# Fitting a minibinder to a response regulator domain

The binder covers a surface built from a helix and neighboring loops on a response regulatory domain-containing protein from Sphingobacterium. Nonpolar side chains fill much of this patch, with a histidine and a lysine to one side. All structures and outcomes here are computed rather than measured, so real binding may differ.

Target sequence: MTPETKRTIILIDDNAILRTIFAHMLQGFTEYEIDFHSFQNALDALDFLDNNDLSQSLMPAILFVDINMPFMTGWELMDVLENRTDFIKQTNIFIVSSSTSKNDQEQLANYPFISGFILKPFGKESIYEILKKPD

Starting binder sequence: SREEKIIKTSIKLIKLLKKEIKKQPNFSETQVLQLTYFIEDVREESSNEEILGNIPEIAELVEIIEEKMAQQ

In silico complex, binder last:
């Protein structure tokens, strides 16, 4: 274990306000160095993952994914990722949503590799608890 | 100092947030609450740093949030 190791954290959310606030939350976290990337849609995030040399040395440690996004929903992204066995084994995936509909609760059962669910609005302490968990 | 860098970055983010709030066609209660949490965090940062005092950009951000809510 290398506590000074830089960890890659990705947020996918179409709301620029949330992406900005989330970046601010991460700047206050001091237990390890964060390489933060955020994307306004899942397609841009997948393009980054597929075309970036990160796949050679590190998968992202944590991926935060909004459900309701244009082009590809968070659930549709989970369909894409479930066949990427190395990714889902190495990446802790959290769904982020404004509400917990009955349908969303049922969808979680379809993706046992999802590590958790975060309800908006959330405070920095909720995110820090996730960041502190060991791999 | 690290705290001064955090405050400077927070001020930069406030300026970006003001622009993003003006762009939003719909401004939800969830977004307001999320912004309120951000404002509380920045206020904690400034109160923990004796040198910096008040951050007038916070009041500017609050005013823009209130104006946006009044328009909806």
């Amino acid at each position: 274990m290398t506590p000074e190791t830089k960890r890659t954290i990705i947020l996918i959310d179409d709301n620029a306000i949330l992406r900005t606030i989330f970046a601010h939350m991460l700047q206050g976290f001091t237990e390890y160095e964060i390489d933060f990337h955020s994307f306004q849609n899942a397609l841009d995030a997948l393009d980054f993952l597929d075309n970036n040399d990160l796949s050679q040395s590190l998968m992202p440690a944590i991926l935060f994914v909004d459900i309701n996004m244009p082009f590809m929903t968070g659930w549709e992204l989970m369909d894409v990722l479930e066949n990427r066995t190395d990714f889902i084994k190495q990446t802790n995936i959290f769904i982020v949503s404004s509400s917990t509909s009955k349908n969303d609760q049922e969808q979680l059962a379809n993706y046992p590799f999802i590590s958790g669910f975060i309800l908006k609005p959330f405070g920095k302490e909720s995110i820090y608890e996730i960041l502190k968990k060991p791999d | 100092s690290r705290e001064e860098k955090i405050i400077k970055t927070s001020i930069k983010l406030i300026k970006l947030l003001k622009k993003e709030i003006k762009k939003q066609p719909n401004f939800s209660e969830t977004q307001v609450l999320q912004l309120t949490y951000f404002i509380e965090d920045v206020r904690e940062e400034s109160s923990n740093e004796e040198i910096l005092g008040n951050i007038p950009e916070i009041a500017e951000l609050v005013e823009i949030i209130e104006e946006k809510m009044a328009q909806q």

The 72-residue minibinder meets this patch with two helices. Helix 1 lies along target A16, I17, T20, I21 and H24. Helix 2 shares part of that surface, covers the target's K120–F122 loop and pairs its own D41 and E44 with target K124. Each variant is made from, and compared with, the best design so far, called the current lead.

## Q34M/E45R

How does the starting design respond to Q34M/E45R, both in helix 2?

Result: The variant ranks about the same, so the starting design remains the current lead. Methionine keeps contact with target I21 and P121 but cannot replace the hydrogen bond from binder Q34 to the backbone of target F122. E45R gives up a hydrogen bond to target H24 and puts a positive charge near target K124. New contacts elsewhere, including a hydrogen bond from binder D41 to target H24, may compensate.

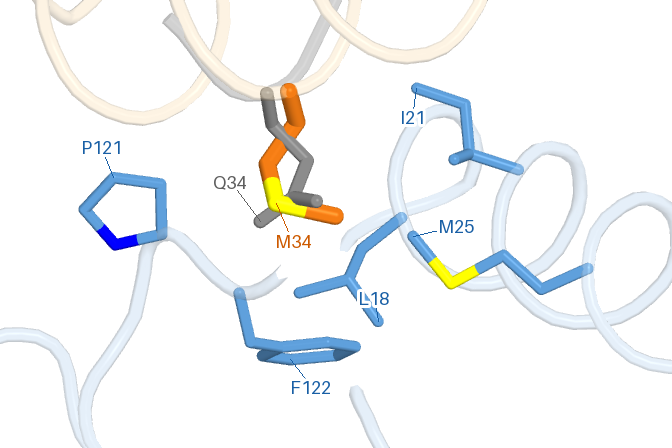
Q34M beside target L18, I21, M25, P121 and F122, with the old side chain gray, the new one orange and target residues blue. Each close-up shows one of several predicted models, with close polar atoms joined by dashes; only those that persist from model to model count as bonds in the text.

## E20V/Y37W

What happens with E20V in helix 1 and Y37W in helix 2?

Result: The pair comes out far behind in the prediction. Valine touches target A16 as glutamate does, and tryptophan keeps target P121 and F122 while reaching G123. Binder L17 loses contact with target I21, but these small differences do not readily explain so large a drop.

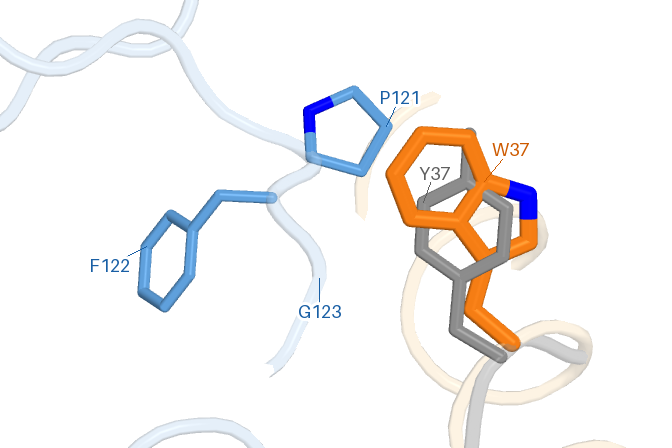
Y37W with target P121, F122 and G123.

## N48K/P56D

How does the binder fare with N48K in a loop and P56D in helix 3?

Result: It ranks worse. Neither position holds a consistent contact with the target before or after mutation, so the interface offers no explanation.

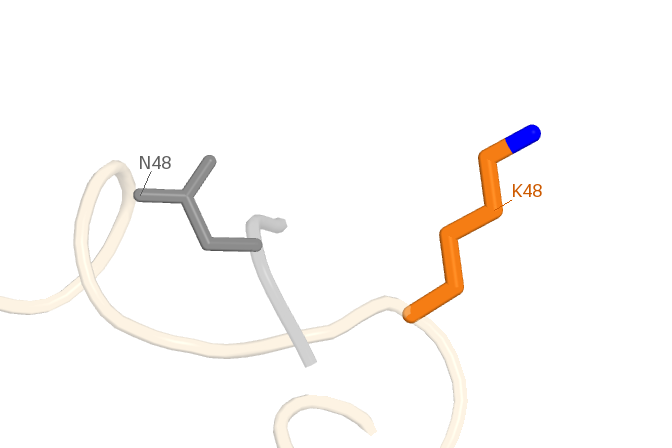
N48K, with the old binder overlaid on the new pose and no target residue near enough to draw.

## S10A/E20R

What do the helix 1 mutations S10A/E20R do?

Result: They are predicted to weaken binding greatly, and the binder can no longer be placed reliably. Alanine lacks the hydroxyl with which binder S10 hydrogen-bonds to target H24, while arginine reverses the charge beside target A16. Either could contribute.

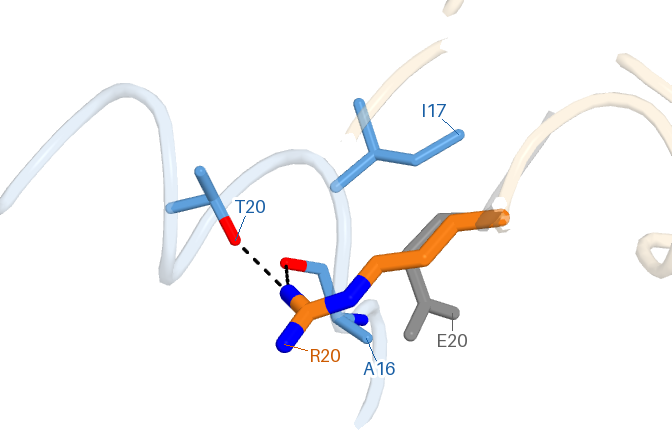
E20R near target A16, I17 and T20.

## F27Y/T30V

What follows from F27Y in a loop and T30V in helix 2?

Result: The combination is computed to be unfavorable. Tyrosine rests against target I17, which phenylalanine only grazes. Valine, lacking threonine's hydroxyl, keeps target K120 but trades P121 for S98. Binder Q34 and L35 both lose target I21, suggesting that helix 2 sits less snugly on the nonpolar patch.

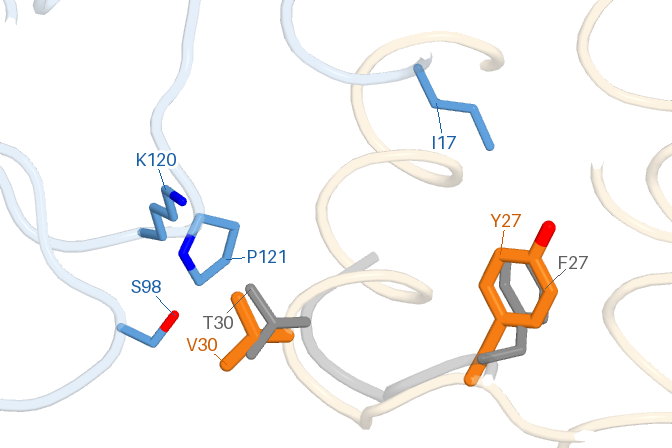
F27Y/T30V with target I17, S98, K120 and P121.

## L33F/F38D

Where does L33F/F38D, in helix 2, rank?

Result: It ranks far worse, with no dependable bound arrangement. In the current lead, binder L33 touches target P121, and binder F38 covers target I21 and H24. Replacing that ring with a charged aspartate plausibly costs nonpolar packing, though the added bulk at position 33 may also matter.

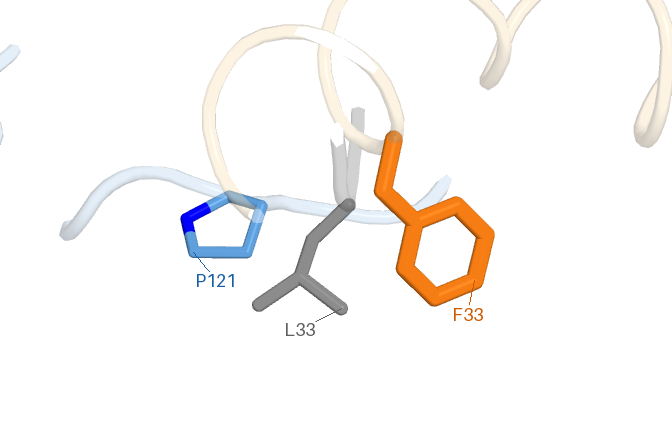
L33F beside target P121, with the variant overlaid on the earlier design's pose.

## Q31T/Q34N

What is the effect of shortening two helix 2 glutamines with Q31T/Q34N?

Result: The mutations are expected to enhance affinity, and this variant becomes the current lead. Binder Q31 only brushes target N15 and I17, whereas threonine hydrogen-bonds to the first and packs against the second. Asparagine at position 34 gives up target L18 and I21 but retains P121 and the hydrogen bond to the F122 backbone. Binder F27 also settles against target I17. Shorter polar side chains may suit this close approach, although neither mutation is tested alone.

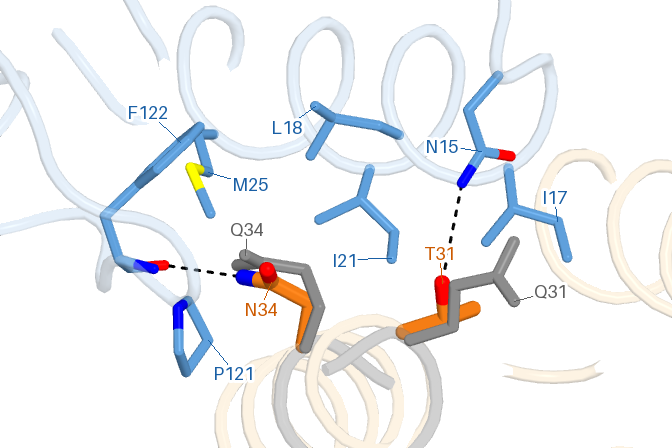
Q31T/Q34N among target N15, I17, L18, I21, M25, P121 and F122.

## L17Y/L33F

How do the aromatic mutations L17Y in helix 1 and L33F in helix 2 perform?

Result: Together they are expected to reduce affinity sharply. Binder L17 spans target I17, T20 and I21, but tyrosine merely skims I17. Phenylalanine at position 33 keeps target P121. The binder shifts, its L13 moving from target H24 onto I17 and I21, and its S10 losing the hydrogen bond to H24. Tyrosine may be too bulky here, but L33F, present in an earlier poor variant, cannot be cleared.

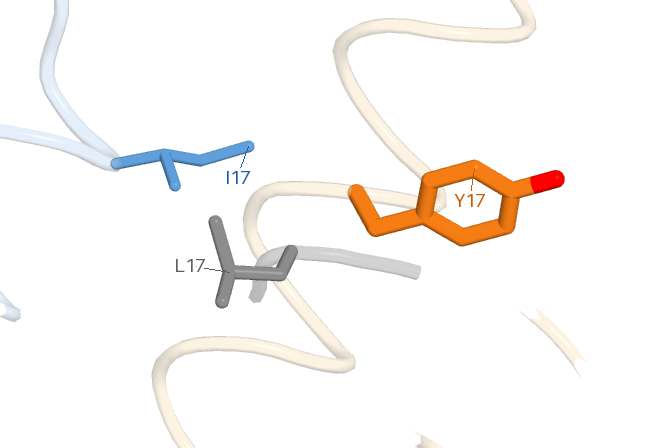
L17Y beside target I17, with the old binder overlaid on the new pose.

## Y37I/D41T

What does Y37I/D41T change along helix 2?

Result: The variant falls far behind in the prediction. Isoleucine retains tyrosine's contact with target P121 but misses F122. Threonine touches target H24 and, being neutral, cannot replace the salt bridge between binder D41 and target K124. Binder T30 also loses target P121. Reduced loop coverage and the missing charge pair are both plausible causes.

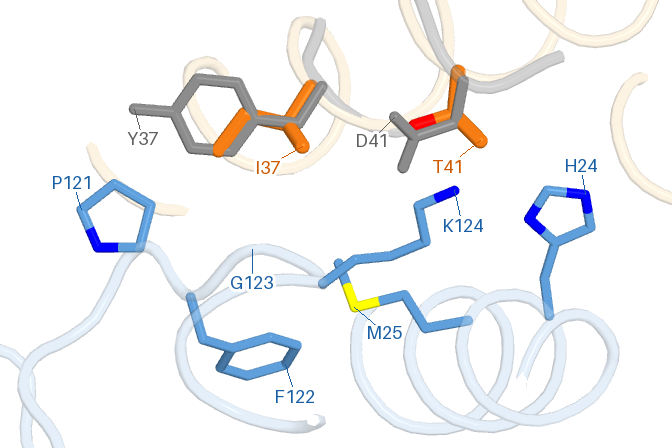
Y37I/D41T with target H24, M25, P121, F122, G123 and K124.

## D41R/E44G

How does D41R/E44G, also in helix 2, compare with the current lead?

Result: It is computed to be highly unfavorable, and its placement becomes uncertain. In the current lead, binder D41 forms a salt bridge with target K124, while binder E44 now only grazes that lysine. The mutations remove both acids and add a positive charge, probably turning attraction into repulsion.

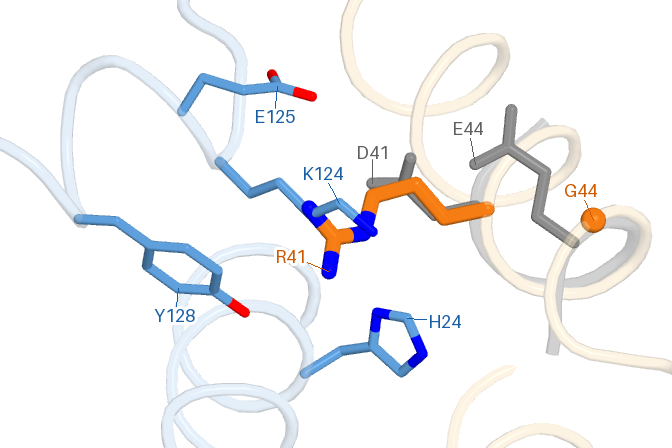
D41R/E44G near target H24, K124, E125 and Y128, with the variant overlaid on the earlier design's pose.

## D41G/E44R

What if glycine and arginine trade places, giving D41G/E44R?

Result: This version also ranks far worse and finds no convincing position on the target. Again target K124 loses its acidic partners, and glycine may also loosen the binder's helix. Every variant lacking binder D41 fares badly, suggesting that its salt bridge matters, though each carries a second mutation.

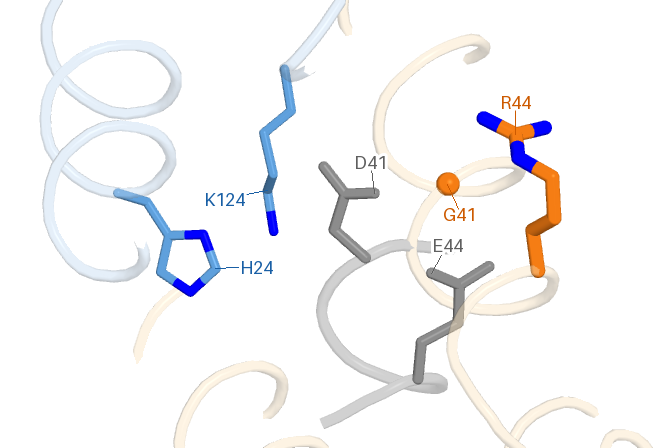
D41G/E44R near target H24 and K124.

## E20K/T30W

What comes of pairing E20K in helix 1 with T30W in helix 2?

Result: Binding is predicted to weaken greatly, and the bound geometry is unresolved. The small binder T30 lies against target K120 and P121, where tryptophan may not fit. The charge reversal beside target A16 is another possible cause.

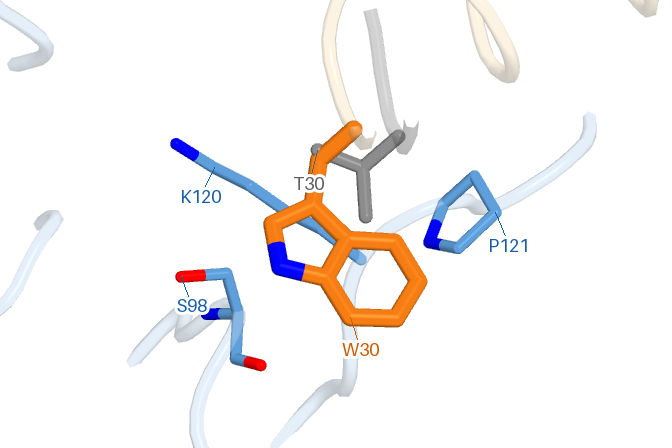
T30W with target S98, K120 and P121.

## E20V/N34Q

How does E20V fare alongside N34Q, which restores the original helix 2 glutamine?

Result: The variant ranks worse. Valine adds target I17 to the A16 contact, and glutamine regains target L18 and I21 while keeping the backbone hydrogen bond. Binder L13 loses target T20. These changes do not clearly explain the decline, but they show that touching more residues need not improve a design.

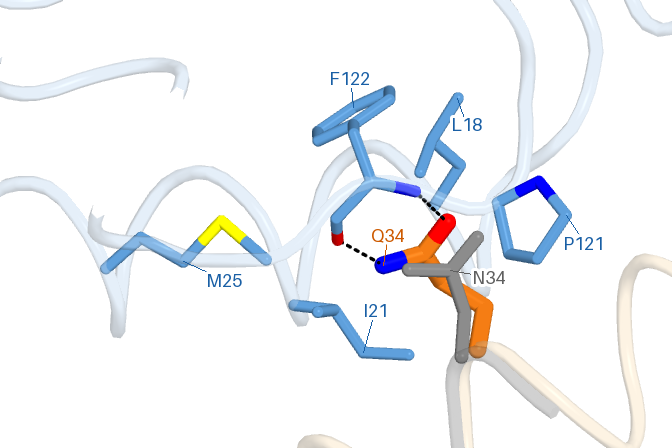
N34Q among target L18, I21, M25, P121 and F122.

## E20I/F38I

What happens when E20I/F38I puts an isoleucine in each contacting helix?

Result: Affinity is expected to fall steeply, and no trustworthy pose emerges. Isoleucine is nonpolar but may not reproduce the flat ring of binder F38 against target I21 and H24. The variant also removes binder E20 from beside target A16, and every variant doing so ranks lower, so the cause remains ambiguous.

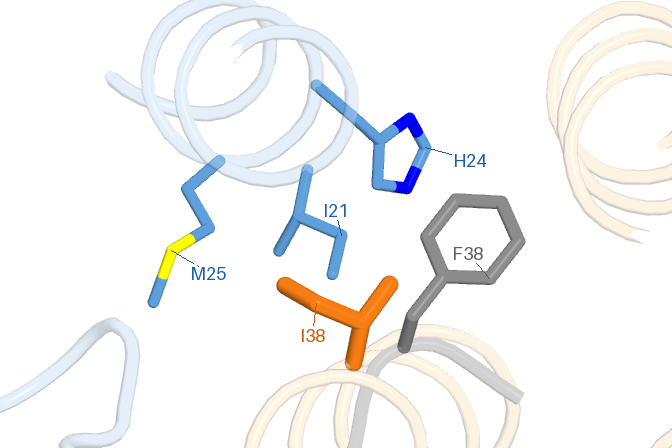
F38I beside target I21, H24 and M25.

## T9I/P56D

Where do T9I in helix 1 and P56D in helix 3 leave the design?

Result: It comes out ahead in the prediction and becomes the current lead. Binder T9 scarcely reaches target Q27, whereas isoleucine packs against target H24. The pose shifts, bringing binder K5, I6 and K12 onto target Q27, H24 and T20, respectively. In exchange, binder S10 and L13 leave target H24, and binder L17 leaves target T20.

Nonpolar packing on the histidine ring plausibly outweighs the lost hydrogen bond from binder S10. Position 56 still makes no lasting target contact, and P56D also appears in a variant that ranks worse. T9I is therefore the likelier contributor, but no variant isolates it.

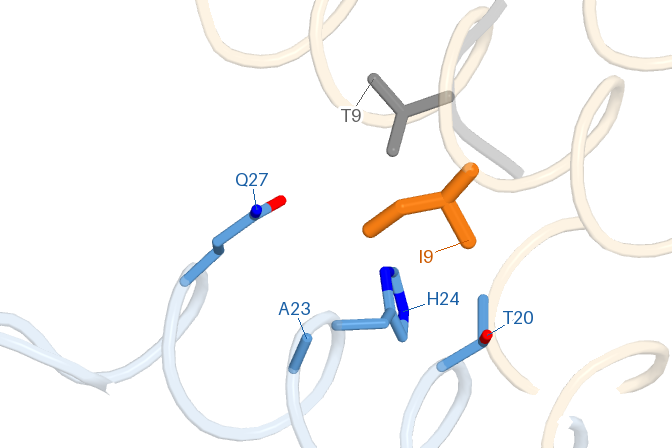
T9I with target T20, A23, H24 and Q27, with the old binder overlaid on the new pose.

## K5Q/L33Q

What is the effect of K5Q in helix 1 with L33Q in helix 2?

Result: Predicted binding is essentially unchanged, and the current lead stays. The glutamines preserve the contacts with target Q27 and P121, respectively, although binder I6 loses target H24. Both positions appear to tolerate a neutral polar side chain.

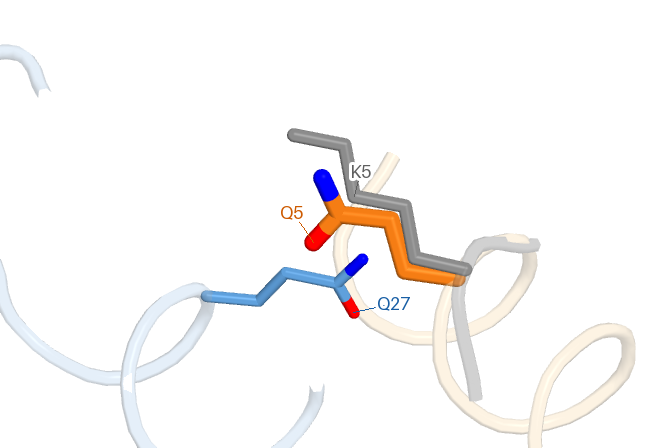
K5Q beside target Q27.

## The final design: T9I/Q31T/Q34N/P56D

The best design combines Q31T/Q34N with T9I/P56D. It ranks far better than the starting binder, and its interface is predicted with confidence.

Final binder sequence: SREEKIIKISIKLIKLLKKEIKKQPNFSETTVLNLTYFIEDVREESSNEEILGNIDEIAELVEIIEEKMAQQ

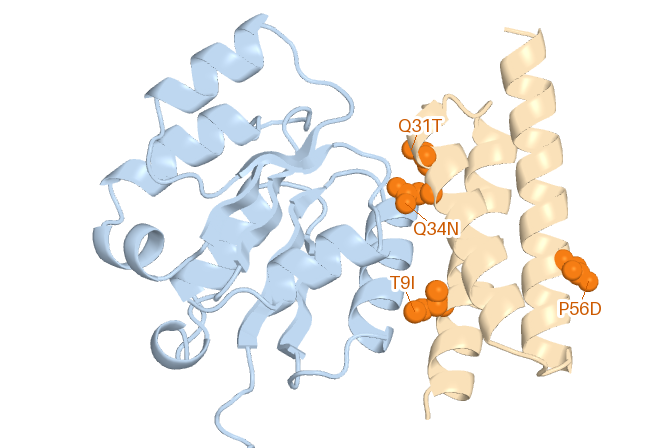
The final complex, with the target pale blue, the binder pale orange and the side chains that differ from the start as orange spheres.

## What this target wants from a binder

The predictions favor nonpolar coverage of the target's helix. Binder L13, L16, L17, F27 and L35 gather around target I17, with L13 and L35 also covering target I21, while binder I6, I9 and the aromatic F38 meet target H24. Binder T30, L33 and Y37 line the loop at target P121.

They also favor a few well-placed polar groups: threonine at binder position 31 to hydrogen-bond with target N15, asparagine at 34 for the backbone of target F122, and aspartate at 41 for a salt bridge with target K124. Binder positions 5 and 33 appear to accept glutamine.

Because the mutations come in pairs, the cautions are inferences. On the binder, the predictions argue against removing the acid at 41, putting large aromatics at 17 or 30, and replacing Y37 or F38. They also favor keeping binder E20, although its contacts do not reveal why.